The target was a stress responsive protein from Mycetocola zhujimingii: MNVPRSGQGPGSPDARMPLEGLMSPGRSRQNCFMTQQNVLHMVLVRWNSPLEQDELDQLTRAVGVLPERIPGILSIGSGPSSSPEGMERGFEWALAITFASETARDEYLPHPDHEPVKDLIGKWAAEVLVYDLNV

The starting design was an 83-residue minibinder: SFEALSYPEVLEEIEKLRALVKAGTAPDSVVAKLFHGLVKALEKKVRETEPGSPANEEIRRALAELEAEQKAFMDGVFDRAGF

Predicted complex (target, then binder):
Amino acid sequence: MNVPRSGQGPGSPDARMPLEGLMSPGRSRQNCFMTQQNVLHMVLVRWNSPLEQDELDQLTRAVGVLPERIPGILSIGSGPSSSPEGMERGFEWALAITFASETARDEYLPHPDHEPVKDLIGKWAAEVLVYDLNV
Amino acid sequence: SFEALSYPEVLEEIEKLRALVKAGTAPDSVVAKLFHGLVKALEKKVRETEPGSPANEEIRRALAELEAEQKAFMDGVFDRAGF
């Protein structure tokens, strides 16, 4: 509830009152914790053996089509580590996806268009580490 | 490592892998590495045989079967990981 009428009590009286009156209540939800439930889905992979360049390219292409085929992907990136620190602990490749919601992430996991990426990783991975966090 | 083996020797290693999977006692990464190595060994045998020959067809069937087993195993790994 916009109890304060933030524009009416605290000194934002003026021309903004008409604009304030036209804003939908859904706008105010962007300032609560519920509107901050994007999910960063991180997958780190250790390969059974180093990937050839054409294998890496195939994986990059499979990852690259995901945003147009699966709803709710706000951003995506993948590739080998570019860190100069050398602290990867053997993980050689990562995929990072920001989903619009936990629901979008949950629907992505079993999505049929996720399967090609999953199959390539399954062919080549020795180990996967998955870490999700709300952002 | 497995690519130097003869085809019968590769089949013996596949049977050992199947027993290891059934026993359930090895770390997932060890099993994943064994699947990968044996799949690559069978792929090499496919390339070394005449396309369409009976030997080539048998090896391709063994490869497809092993790939299906690898996929089933790795799907389980992914389900447990939340991938």

The binder's second helix lay against the target's loop residues Asn48 and Ser49 and reached its Lys123 and Ala126. The third helix ran along a target helix bearing Glu115, Lys118, Asp119, Ile121 and Gly122, while the binder's C-terminal end met the target's strand residues Val43 and Val128.

All structures and effects described here were computed, not measured. Each variant was built on and compared with the baseline, meaning the best design up to that point.

The first variant combined Ala32→Val and Asp75→Glu. Ala32 had rested on the target's Ala126, and Asp75 had sat near the like charges of its Glu115 and Asp119. Predicted binding went down sharply. Both new residues kept the same neighbors, but the binder's Lys33 lost its hydrogen bonds to target Asn48, and its Lys71 lost the salt bridge to target Glu115. The branched valine may have nudged the helix while glutamate preserved the repulsion, though their effects could not be separated.

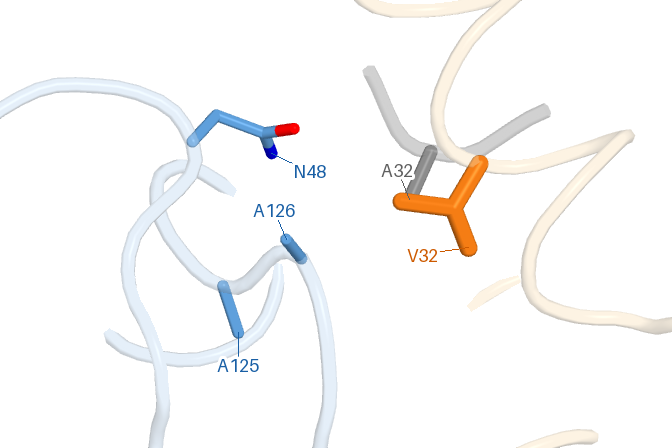
Ala32→Val beside target Asn48, Ala125 and Ala126, with the old side chain gray, the new one orange and target residues blue. The close-ups each come from a single predicted structure, whose polar contacts are dashed; some don't hold up in repeat predictions, and the text doesn't count them.

Gln70→Ser was paired with Phe83→Val. Gln70 had hydrogen-bonded to the backbone of target Lys123, and the terminal Phe83 had lain against target Val43, Lys118 and Ile121. Set against the baseline, the variant's predicted affinity came out far behind. Ser70 made no lasting contact, while Val83 met the target's Val43, Val128 and Val130 and formed a backbone hydrogen bond to its His114. Serine was probably too short to replace glutamine, but either mutation could have caused the loss.

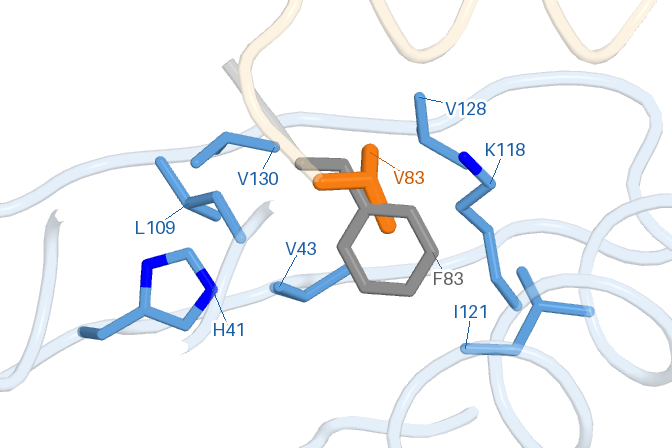
Phe83→Val among target Val43, Lys118, Ile121, Val128 and Val130.

Met74→Trp changed a third-helix residue that had covered the target's Gly122. In the prediction, this mutant looked like a large step backward. Tryptophan hydrogen-bonded to the Gly122 backbone and also reached target Ala125 and Val128, but the binder's Phe78 came off Gly122 and its Lys33 lost its hydrogen bonds to target Asn48. Glycine lets a partner helix approach closely, so the bulky ring may have disturbed a tight fit.

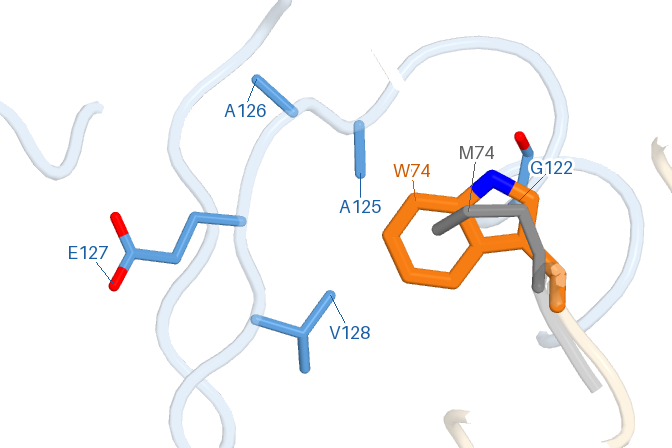
Met74→Trp near target Gly122, Ala125 and Val128.

Ala81→Phe altered a residue late in the third helix that had only grazed the target's Val128 and Val130. As a result, computed affinity decreased steeply. The variant could not be placed reliably on the target, so no contacts explained the loss. Possibly there was too little room for a ring.

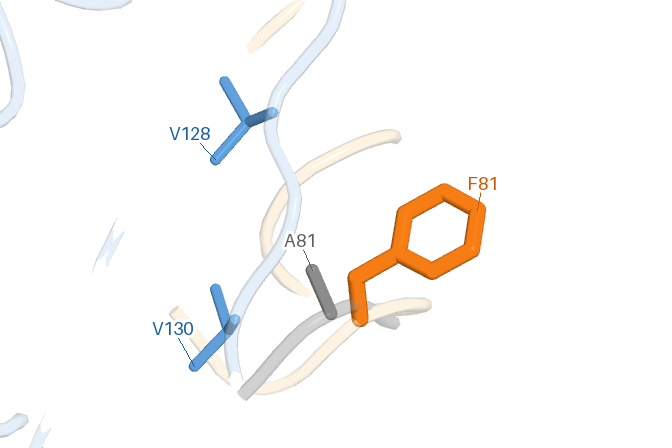
Ala81→Phe with target Val128 and Val130.

Phe83→Asp put an acid in place of the ring that had touched target Val43, Lys118 and Ile121. Relative to the baseline, it was predicted to make a much poorer binder. Asp83 found no stable partner, and the binder's Lys33 lost its bond to the backbone of target Asn48. A carboxylate is costly to remove from water, which likely made it a poor match for this largely nonpolar patch.

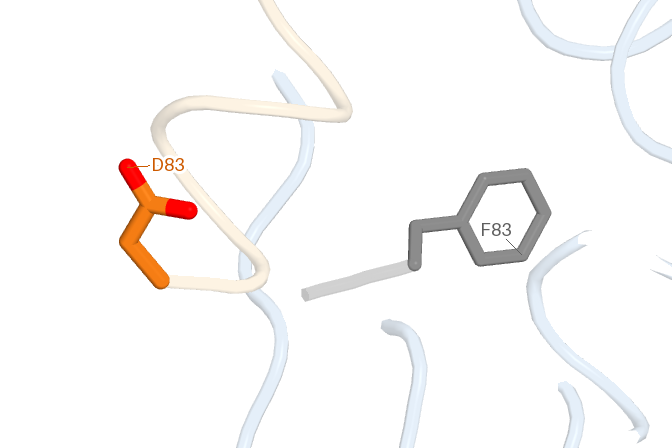
Phe83→Asp, with the old binder laid onto the new pose and no target residue near enough to draw.

Ala81→Trp placed the largest side chain where alanine had skimmed target Val128 and Val130. Modelled binding went down a long way. No dependable arrangement of the complex emerged, but together with the phenylalanine result, this suggested that position 81 could not house a large aromatic group, even beside hydrophobic neighbors.

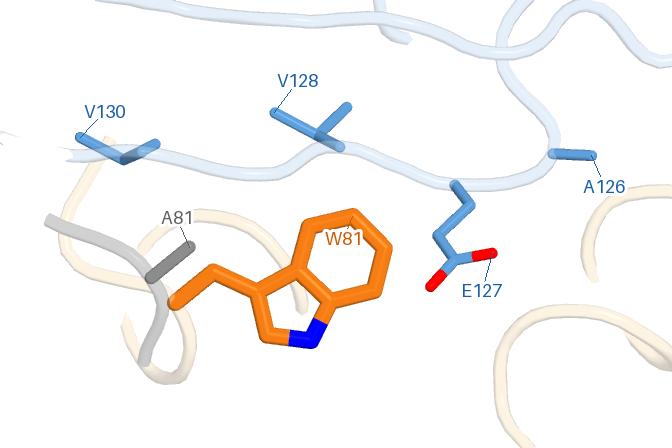
Ala81→Trp alongside target Ala126, Glu127, Val128 and Val130.

His36→Gln changed a second-helix residue that had leaned on target Asn48 and hydrogen-bonded to target Ser49 and the Lys123 backbone. The variant's computed affinity came out well behind the baseline's. Gln36 bonded to the target's Asn48 and Ala125 backbone and touched its Lys123 and Trp124. However, the binder's Ala32 left target Ala126, and its Lys33 stopped hydrogen-bonding to Asn48. The new bonds apparently came at the expense of neighboring ones, and the site may have preferred a flat ring.

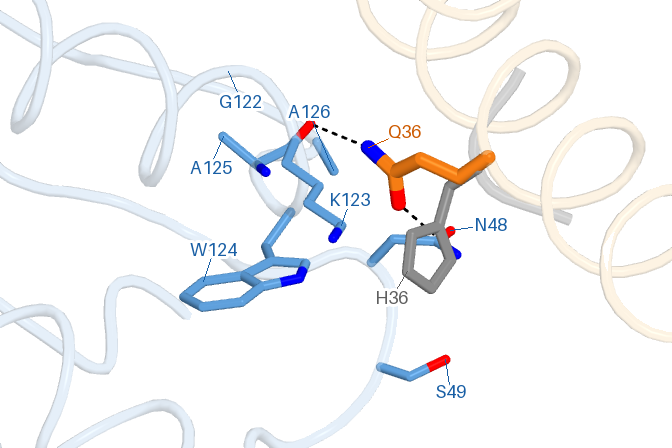
His36→Gln amid target Asn48, Ser49, Lys123, Trp124 and Ala125.

Lys33→Asn shortened a second-helix residue that had held target Asn48 through hydrogen bonds involving the backbone of each partner. This mutant looked like an improvement in predicted binding and became the baseline. Asn33 kept the bond from its own backbone and also hydrogen-bonded to Asn48 through its side chain. A short amide plausibly suited this close partner, with less flexibility to give up than lysine.

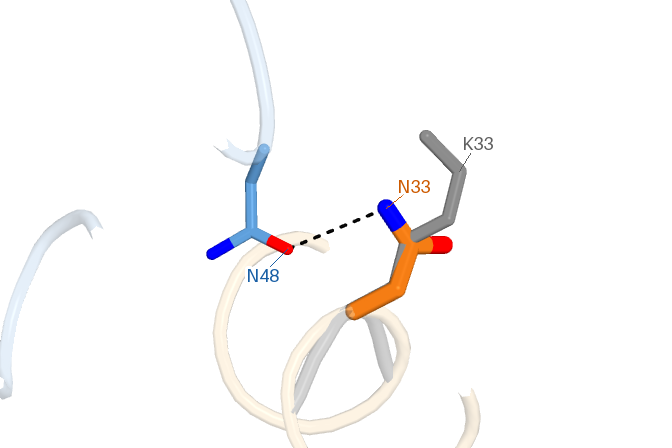
Lys33→Asn next to target Asn48.

His36→Tyr was made on the Asn33 design, in which histidine had touched target Asn48 and hydrogen-bonded to target Ser49. Predicted affinity increased as a result, and the mutation was carried forward. Tyr36 gave up the hydrogen bond and settled against the target's Asn48, Ser49 and Trp124. Broader contact from a larger aromatic ring seemed to be worth more than the polar bond it replaced.

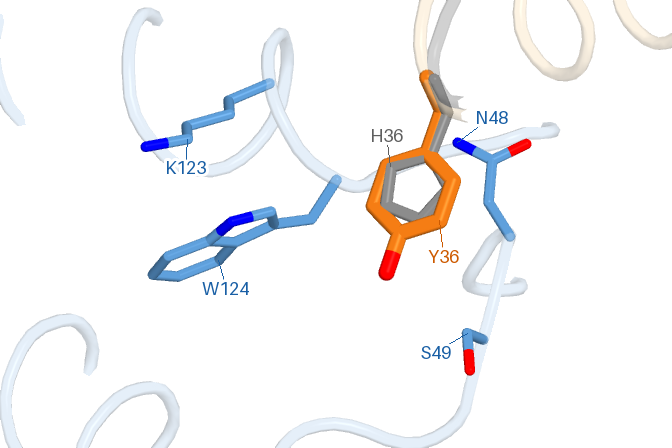
His36→Tyr with target Asn48, Ser49, Lys123 and Trp124.

Met74→Leu exchanged the side chain over target Gly122 for another of similar size. Relative to the baseline, now carrying Asn33 and Tyr36, this made a far poorer binder in the prediction. Its position on the target was too uncertain for contacts to be read. Since tryptophan had also fared badly, methionine's slim, unbranched shape may have mattered more than hydrophobicity alone.

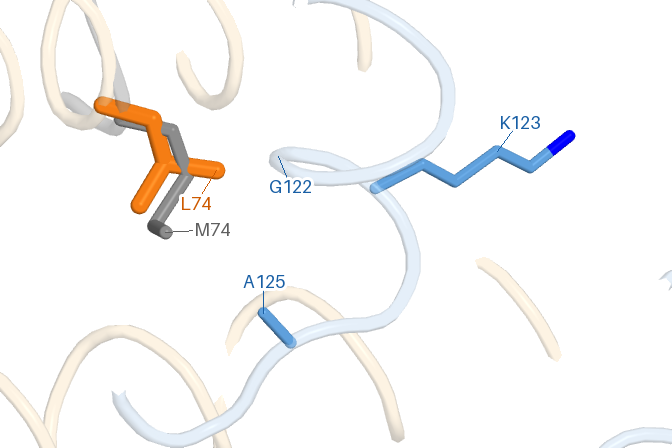
Met74→Leu near target Gly122, Lys123 and Ala125.

Glu43→Leu came with Phe78→Lys. The binder's Glu43 had formed a salt bridge with target Lys123, and Phe78 had nestled among target Lys118, Ile121, Gly122 and Val128. Expected binding fell heavily, and the complex had no trustworthy geometry. Putting a positive charge in a mostly nonpolar spot beside Lys118 was a likely cost, although removing the salt bridge could also have contributed.

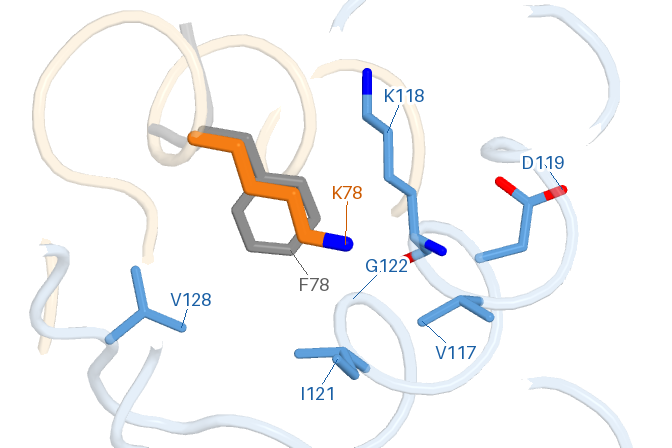
Phe78→Lys, with the variant laid onto the earlier design's pose, near target Lys118, Ile121, Gly122 and Val128.

Tyr36→Phe removed the hydroxyl from the ring lying against target Asn48, Ser49 and Trp124. Predicted affinity came out about even with the baseline, and tyrosine stayed. Phe36 touched the same residues, which implied that the ring, rather than the hydroxyl, had supplied the earlier gain.

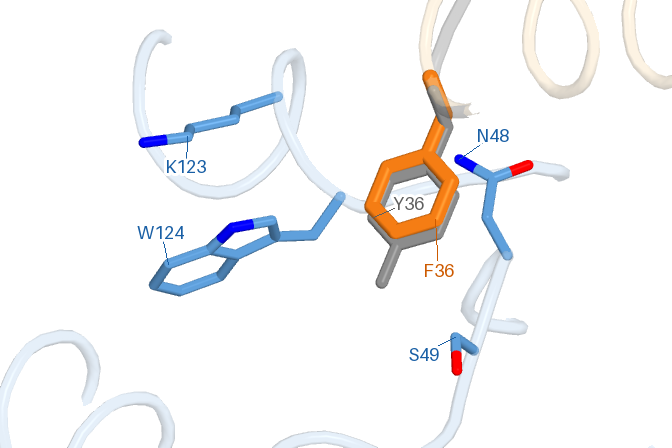
Tyr36→Phe beside target Asn48, Ser49, Lys123 and Trp124.

Asn33→Phe was combined with Phe83→Ala. Asn33 had hydrogen-bonded to target Asn48, and Phe83 had covered target Val43, Lys118 and Ile121. As modelled, the mutant looked like a wash, and neither mutation was kept. Phe33 retained the backbone bond and laid its ring on Asn48, while Ala83 made only glancing contact. Either both changes were tolerated, or a gain at one offset a loss at the other.

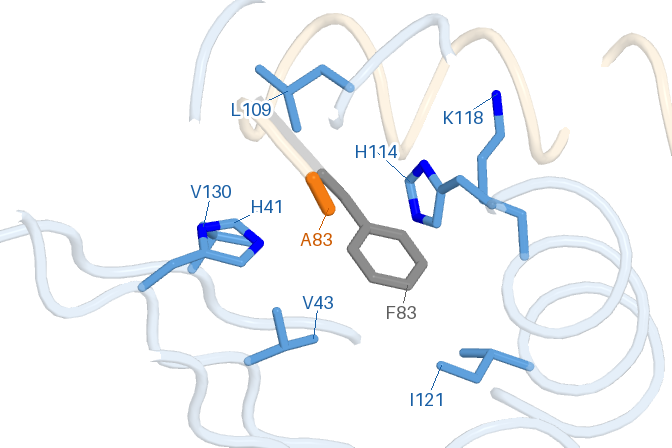
Phe83→Ala among target His41, Val43, Leu109, His114, Lys118 and Val130.

Phe83→Tyr added a hydroxyl to the ring that had rested on target Val43, Lys118 and Ile121. Computed affinity decreased greatly as a result. Tyr83 kept those contacts, added target Val130 and His114, and hydrogen-bonded to the histidine, so the contacts did not explain the drop. One possibility was that partly burying a polar group cost more than its bond returned.

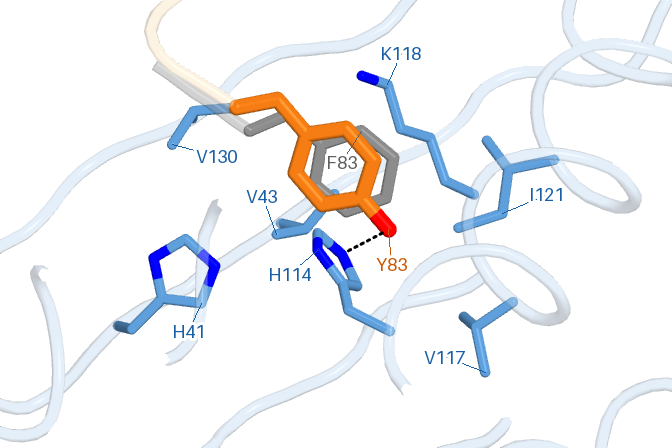
Phe83→Tyr with target Val43, His114, Lys118, Ile121 and Val130.

Tyr36→Met and Phe78→Tyr were tried together. Tyr36 had contacted target Asn48, Ser49 and Trp124, and Phe78 had contacted target Lys118, Ile121, Gly122 and Val128. Compared with the baseline, the pair made a much poorer predicted binder, with no reliable placement on the target. Losing the ring at 36 or adding a hydroxyl in the close quarters around 78 could each have been responsible.

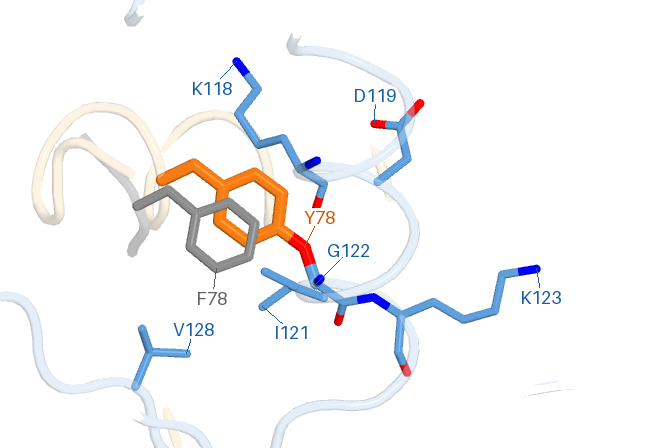
Phe78→Tyr near target Lys118, Ile121, Gly122 and Val128.

Lys71→His accompanied Phe83→Leu. Lys71 had formed salt bridges with target Glu115 and Asp119, and Phe83 had sat on target Val43, Lys118 and Ile121. Predicted binding stayed roughly put, so the baseline was unchanged. His71 hydrogen-bonded to Asp119, and Leu83 met target Val43, Val128 and Val130. The binder's Ala81 also reached Val130, and its Asp75 was no longer close to Asp119. These shifts may have balanced the lost salt bridges.

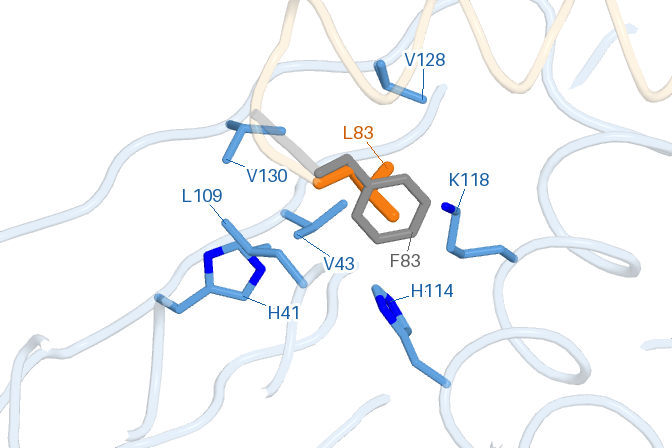
Phe83→Leu amid target Val43, Lys118, Val128 and Val130.

Asp75→Ser was paired with Phe83→Met. Asp75 had faced the target's acidic Glu115 and Asp119, while Phe83 had touched its Val43, Lys118 and Ile121. The variant's predicted affinity came out ahead of the baseline, and both mutations were kept. Ser75 had no persistent target contact, Met83 spread across target Val43, Ile121, Val128 and Val130, and the binder's Ala81 closed onto Val130. Relief of charge repulsion and the fit of a flexible nonpolar chain were both plausible causes, but neither was tested alone.

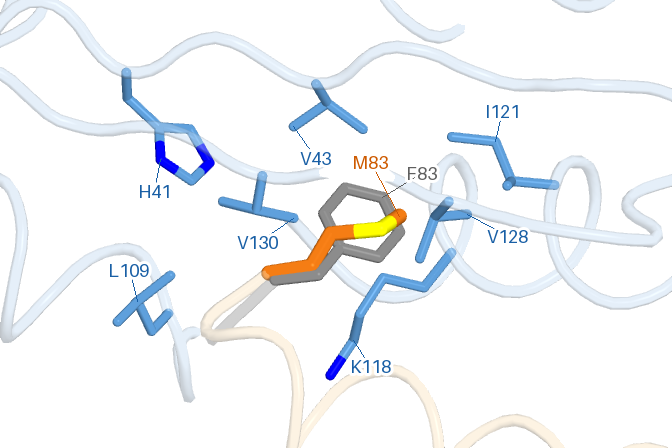
Phe83→Met among target Val43, Ile121, Val128 and Val130.

The best design overall carried Lys33→Asn, His36→Tyr, Asp75→Ser and Phe83→Met, and it was predicted to bind far better than the start, through a confidently modelled interface: SFEALSYPEVLEEIEKLRALVKAGTAPDSVVANLFYGLVKALEKKVRETEPGSPANEEIRRALAELEAEQKAFMSGVFDRAGM

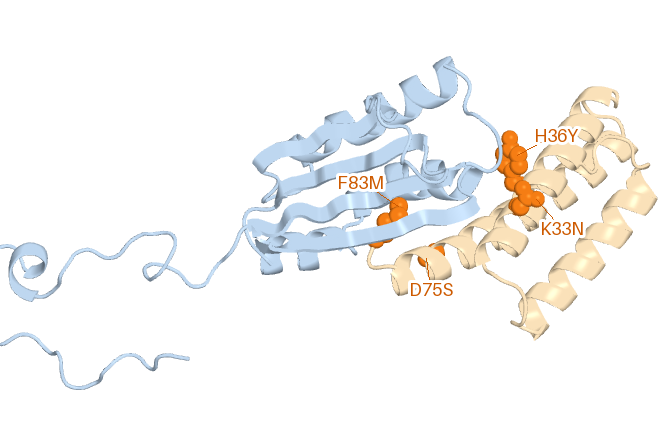
The whole final complex, with the target pale blue, the binder pale orange and the side chains that differ from the start as orange spheres.

On the binder's second helix, the predictions favored asparagine at 33 to hydrogen-bond with target Asn48, and tyrosine or phenylalanine at 36 to cover target Asn48, Ser49 and Trp124. On the third helix, they favored methionine at 74 over target Gly122 and a small alanine at 81 beside target Val130. The best design also kept Ala32 against target Ala126, Gln70 bonded to the target's Lys123 backbone, and Phe78 among target Lys118, Ile121, Gly122 and Val128. Those three binder residues were changed only in double mutants, so their individual importance remained less certain.

At binder position 83, the predictions favored a nonpolar side chain for the patch around target Val43, with methionine in the best combination. Near the target's Glu115 and Asp119, that design paired a positive Lys71 with a neutral serine at 75. The changes to avoid, as modelled, were large rings at 81, a bulky or branched residue at 74, glutamine at 36, and an acid or a hydroxyl-bearing ring at 83. Extra contacts at a mutated position were a poor guide to predicted affinity, especially when established contacts were lost elsewhere.